Substitutions in a helical minibinder against a Chryseobacterium DUF3828 protein

A lone tryptophan marks one end of this binding site, where a helical face of the target meets its proline-rich C-terminal tail. The target was a DUF3828 domain-containing protein from Chryseobacterium, possibly just one domain of it, and the binder was a 68-residue minibinder with two helices joined by a loop. All structures and outcomes here were computational predictions, not assay results.

Target sequence: MVKFLVLLLSWFSFSADISPQEQEVKNSFKKFNQSYQAHKNYRKIPQNILSKDLLFYIDLAQKKENQSAENVKWSDSPTDKPDIIEGDVFSSLYEGFNEYKILSCTIKNNTARLKLELKNTRFKPIIVWNDDCILIKENGIWKVDNFIFGKKDASFKDTHNIFKSFMHFEQPPVK

Starting binder: MLSDEERIRAGLRAWRAVSAFIIEMLMSGALSSEAGREVMKRALDVQEDLRDYIYAAEDRLRRERRRR

Computed backbone of the complex, before any changes:
Amino acid sequence: MVKFLVLLLSWFSFSADISPQEQEVKNSFKKFNQSYQAHKNYRKIPQNILSKDLLFYIDLAQKKENQSAENVKWSDSPTDKPDIIEGDVFSSLYEGFNEYKILSCTIKNNTARLKLELKNTRFKPIIVWNDDCILIKENGIWKVDNFIFGKKDASFKDTHNIFKSFMHFEQPPVK
Amino acid sequence: MLSDEERIRAGLRAWRAVSAFIIEMLMSGALSSEAGREVMKRALDVQEDLRDYIYAAEDRLRRERRRR
Repeated sequence: MVKFLVLLLSWFSFSADISPQEQEVKNSFKKFNQSYQAHKNYRKIPQNILSKDLLFYIDLAQKKENQSAENVKWSDSPTDKPDIIEGDVFSSLYEGFNEYKILSCTIKNNTARLKLELKNTRFKPIIVWNDDCILIKENGIWKVDNFIFGKKDASFKDTHNIFKSFMHFEQPPVK
Repeated sequence: MLSDEERIRAGLRAWRAVSAFIIEMLMSGALSSEAGREVMKRALDVQEDLRDYIYAAEDRLRRERRRR
């Protein structure tokens, strides 16, 4: 009786473990997306879900936007539009995405790459494309670092490229 | 010894030189280190000071011209 029970337990095949790291990466992206969908504004994304490098690019861009705004305000043409980042920085599509599907997750060391199918269902027909999201593990937490833009007509190659390209704009304090 | 007009021109040249430095730091990959990030923040602070320097000279020049 007891031997039969022990043999049954030893005969059970183990299920493949769900990768705890993969689940953590997907959860971090889900948290990012909740904030992203609420505002669609990179300036309002909480600092605790973005990587250190991405936060620094954001800080530089905001300082540059503020610098441009101040220089325009005191110029001979104060109604001119200052330099600002326009469009979505987390999407190939300027208007952003409102639906996502994770196609795959690849983890190497402290870097994760999510292959995404993104949609914007506000268009007729619906626009569908593929971007990748790069996450980096910092102090035990997966943080969103970059989007690699996969849409054929994207103006930039990735999120970092948007912020770096913006730093080439000049608005000197001239009148 | 510089006139206010000369101060404005010198300040603008300096502002543009700092802009070129910022671009060089970005292209070199300096943002991958905390030291490089700190240098970038200081460069932007210098541009804020240069703006104040330029505007002070412009303000004096405009007041001087109105009183003539």

Each variant was made from, and compared with, the best design so far, called the parent. Substitutions always refer to the binder.

1. E34K was computed to be unfavorable. The glutamate, in helix 2, had made no consistent target contact, and with lysine the complex could not be modelled reliably. Repulsion from the target's nearby K52 was a plausible cause, though there were no contacts to confirm it.

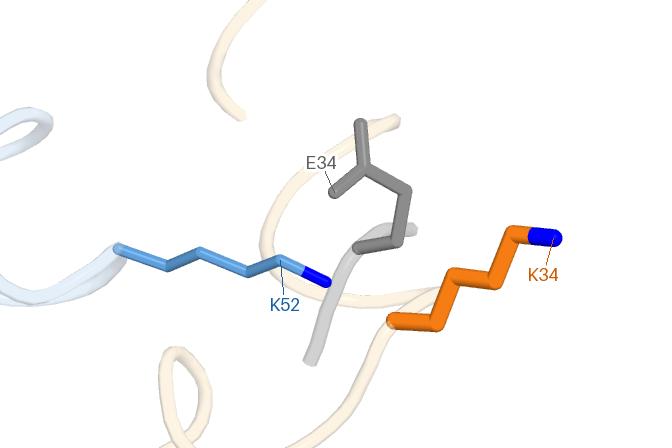
E34K beside target K52, with the old side chain in gray, the new one in orange and target residues in blue. These views use one predicted model apiece and draw its polar contacts as dashes; the text goes by what most predictions agree on, which may be fewer bonds.

2. R51T was far inferior by the score. In helix 2, the arginine had lain against target E70 and P173 and hydrogen-bonded to N71. With threonine, the binder's placement became uncertain. A short, branched side chain presumably could supply neither arginine's reach nor its extended packing surface.

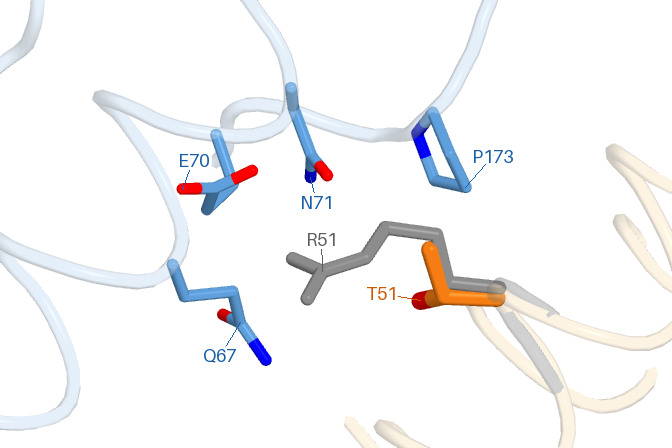
R51T, overlaid on the earlier design's pose, with target Q67, E70, N71 and P173.

3. E34D was computed to be favorable and became the parent. Aspartate grazed target K52, whereas glutamate had held no lasting contact, and a like-charge approach between binder R62 and target K175 disappeared. The shorter acid may have placed its charge better beside K52, although so light a contact explained the gain only in part.

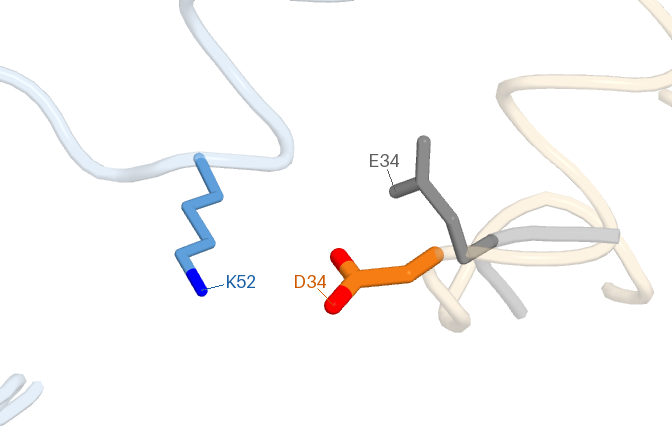
E34D with target K52.

4. I23E was superior by the score and was carried forward. This helix 1 isoleucine had only brushed target M167 in the parent, while glutamate hydrogen-bonded to the backbone of target F169. Binder R16, S19 and L26 also gained packing against target Q171, F169 and L60, respectively. A long polar side chain probably helped seat the helix along the tail, whose exposed backbone offers hydrogen bonds that isoleucine's side chain cannot make.

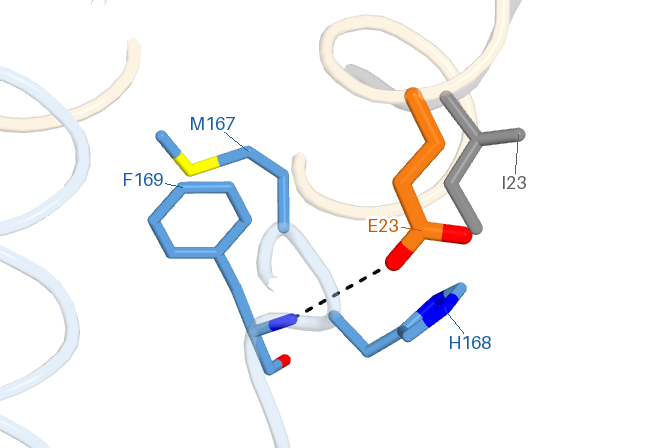
I23E with target M167, H168 and F169.

5. E23Q+D34I came out far inferior by the score. Glutamine exchanged the bond to target F169 for bonds to H168 and the M167 backbone. Isoleucine gave up the salt bridge that D34 formed with target K52 in this parent, and made no regular contact of its own. Binder R16, L26 and L31 also lost some packing, while M40 gained some. Removing two negative charges near a lysine-rich surface may have been costly, but neither substitution could be blamed individually.

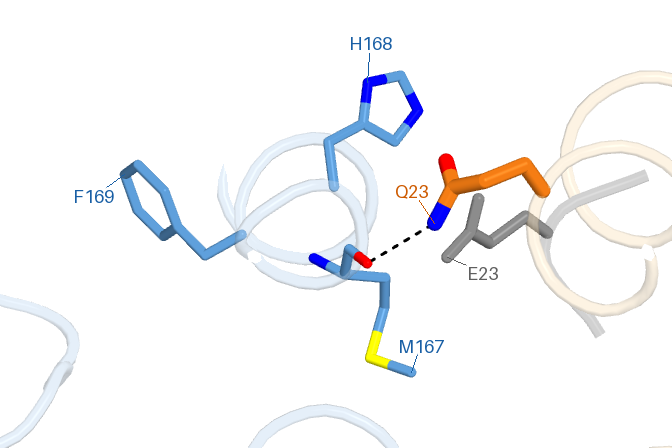
E23Q with target M167, H168 and F169.

6. For L26F, the computed effect was unfavorable. The helix 1 leucine had rested on target L60 and M167. Phenylalanine kept both and added Y57, F163 and K164, so the contacts alone did not explain the decline. The rigid ring may have crowded a space that leucine already filled adequately.

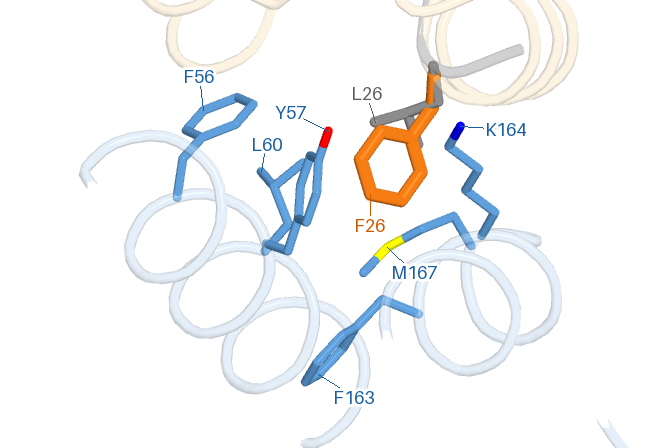
L26F with target F56, Y57, L60, F163, K164 and M167.

7. V39T left the score essentially unchanged, and the parent was retained. Neither side chain at this helix 2 position engaged the target consistently. Threonine is close to valine in size and shape, and its hydroxyl apparently mattered little away from the interface.

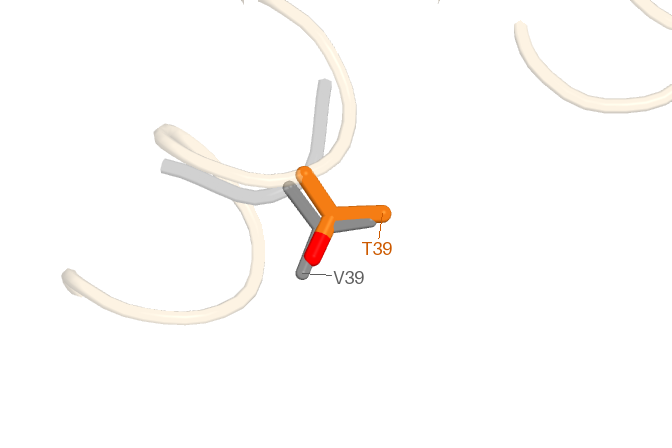
V39T, with no target residue close enough to be drawn.

8. E23D+E58D was computed to be unfavorable. D23 lost the bond to the target F169 backbone and only skimmed M167 and H168. Near the end of helix 2, D58 still touched target V174 but traded a bond to the K175 backbone for one to W74. Binder W15 also lost its bonds to the F169 and E170 backbone, despite new packing by W15 and I54. The shorter acids may have held the tail less well, though their effects were not separated.

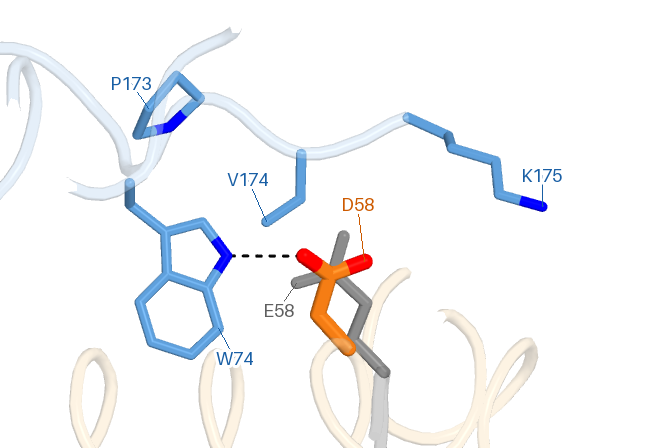
E58D with target W74, P173, V174 and K175.

9. By the score, S19L+E23D was far inferior. In the parent, binder S19 and E23 had both hydrogen-bonded to the backbone of target F169, with the serine also nestled against that residue. The variant gave no dependable model of the complex. Leucine lacks the hydroxyl and needs more room, while aspartate has less reach than glutamate, so the pair may have disrupted this attachment point from both sides.

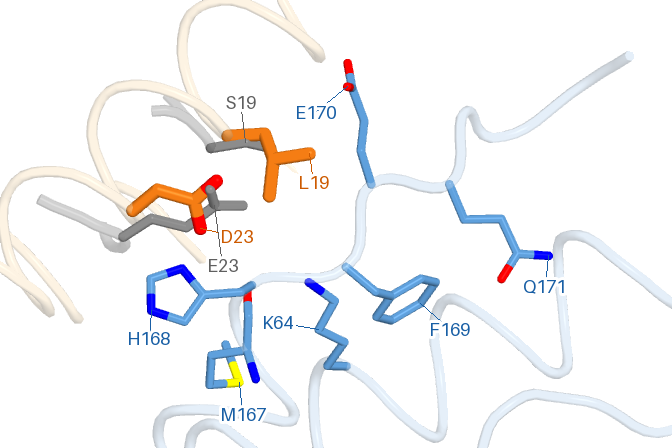
S19L+E23D with target K64, M167, H168, F169, E170 and Q171.

10. I54V was inferior by the score. Both side chains at this helix 2 position made only glancing contact with target V174. Elsewhere, binder R16 and S19 lost packing on target Q171 and F169, while L12 gained contact with P172. The local contacts gave no clear explanation, though valine's smaller size or weaker helix preference might have shifted the fit.

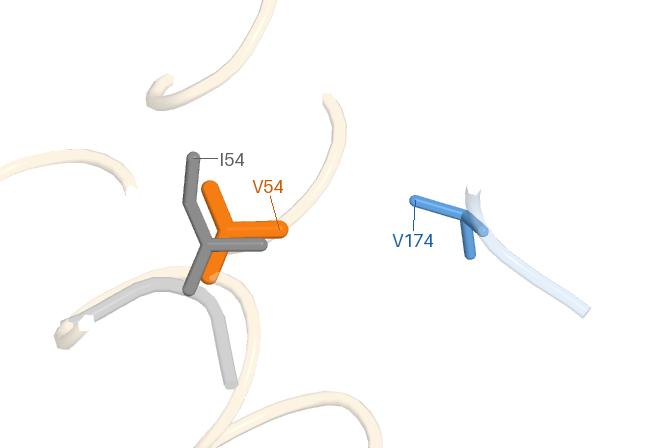
I54V with target V174.

11. E23Y was computed to be strongly unfavorable. Tyrosine leaned on target K164 and H168 but made no bond to the F169 backbone. Binder W15 lost its backbone bonds to target F169 and E170, and both W15 and L12 picked up contact with P173. The bulky ring seemed to have changed how the tail lay along helix 1, and the added packing evidently did not compensate.

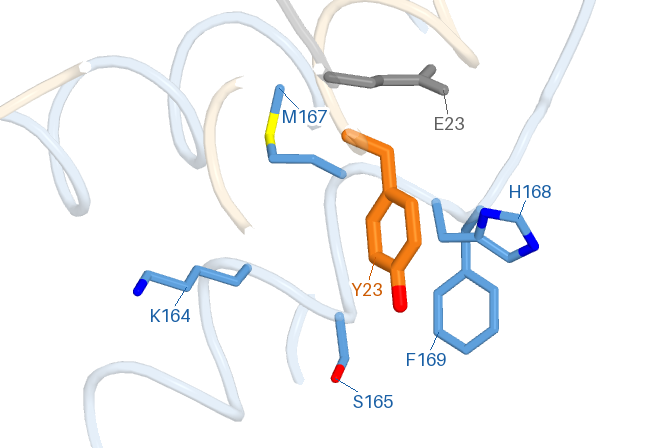
E23Y with target K164, S165, M167, H168 and F169.

12. L31H+S32K was superior by the score and became the parent. In the binder's loop, histidine preserved leucine's packing on target F56 and Y57 and added a hydrogen bond to Y57. Lysine lightly touched target D53 and Y57, where serine had had no persistent contact. A polar ring beside the tyrosine and a positive charge near the aspartate were both plausible contributors, but neither was tried alone. The gain came even though binder E23 lost its bond to the F169 backbone.

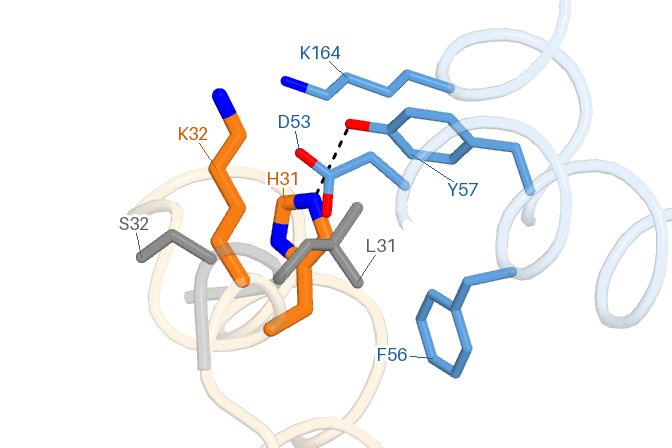
L31H+S32K with target D53, F56, Y57 and K164.

13. The computed effect of K32S+L44F was strongly unfavorable. The restored serine hydrogen-bonded to target D53. In helix 2, phenylalanine kept leucine's contacts with target K63 and F169 and added L60, while binder R51 lost its packing on target P172. A ring wedged into the middle of the interface could have disturbed the fit, but the loss of the lysine could also have contributed.

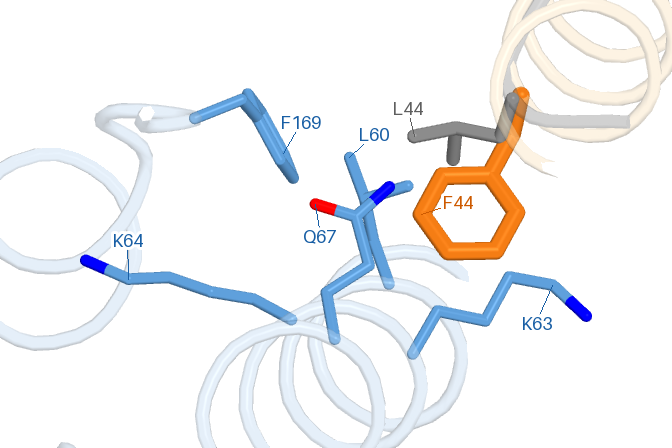
L44F with target L60, K63, K64, Q67 and F169.

14. L44I+E58A was computed to be about neutral, so the parent stayed. Isoleucine packed against target K63 and F169, as leucine had. Alanine lost the bond to the target K175 backbone and kept only a faint contact with V174. Unless the two effects cancelled, this suggested that position 44 accepted a similarly sized aliphatic residue and that the bond from E58 was dispensable.

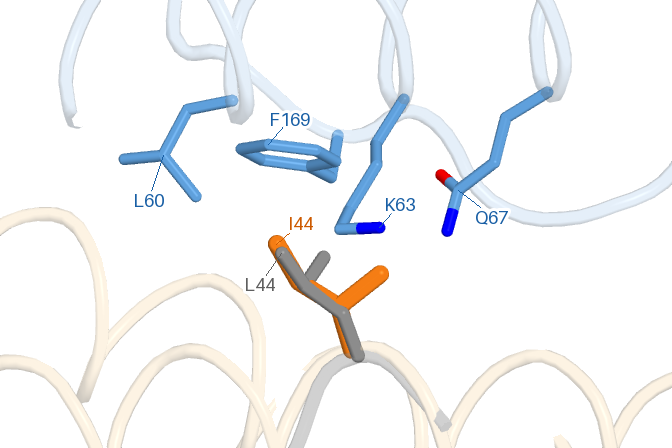
L44I with target L60, K63, Q67 and F169.

15. L26F, now made in the parent carrying H31 and K32, was far inferior by the score. Leucine already reached target Y57, L60 and M167. Phenylalanine added K164, and binder L44 gained contact with target L60. As in variant 6, extra contacts accompanied a poorer result, again suggesting that the ring fitted this space less well than leucine.

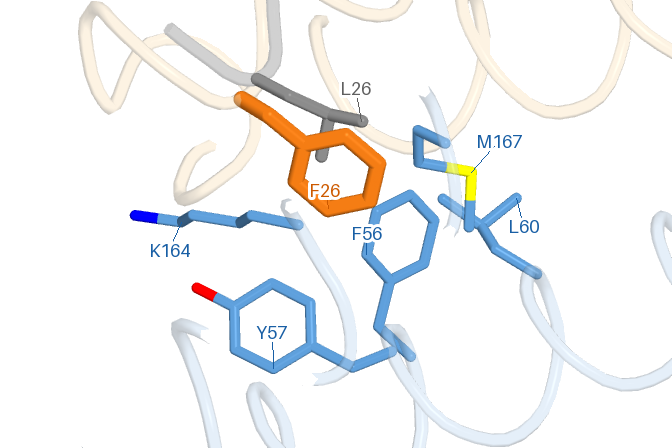
L26F with target F56, Y57, L60, K164 and M167.

The best design overall was variant 12, carrying I23E+L31H+S32K+E34D. It was far superior to the starting binder by the score, and its interface was predicted with confidence.

Final binder: MLSDEERIRAGLRAWRAVSAFIEEMLMSGAHKSDAGREVMKRALDVQEDLRDYIYAAEDRLRRERRRR

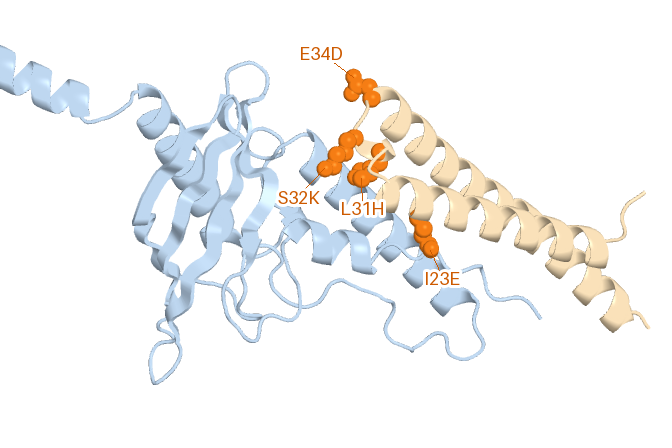
The whole final complex, with the target in pale blue, the binder in pale orange and side chains that differ from the start as orange spheres.

Along the target's tail, the predictions favored polar partners for the backbone, supported by packing. Binder W15 bonded to the backbone of target F169 and E170, small S19 bonded to F169, and R16 to Q171, although W15 and R16 were never varied. Glutamate was preferred at position 23, where it bonded to target H168 in the final model. Further along, long R51 bridged target Q67, E70, N71 and P172, and Y55 lay against target W74.

On the target's helical face, the predictions favored medium-sized aliphatic residues at binder positions 26 and 44, the H31 and K32 pair near target Y57 and D53, and aspartate at 34 opposite target K52. Binder R37 formed a salt bridge with target D53, and R37, M40 and K41 covered target F56. The predictions argued against aromatic rings at 23 and 26, lysine at 34, and shortening R51 or I54. Leucine at 19 and phenylalanine at 44 were also suspect, though each was tried only alongside another substitution.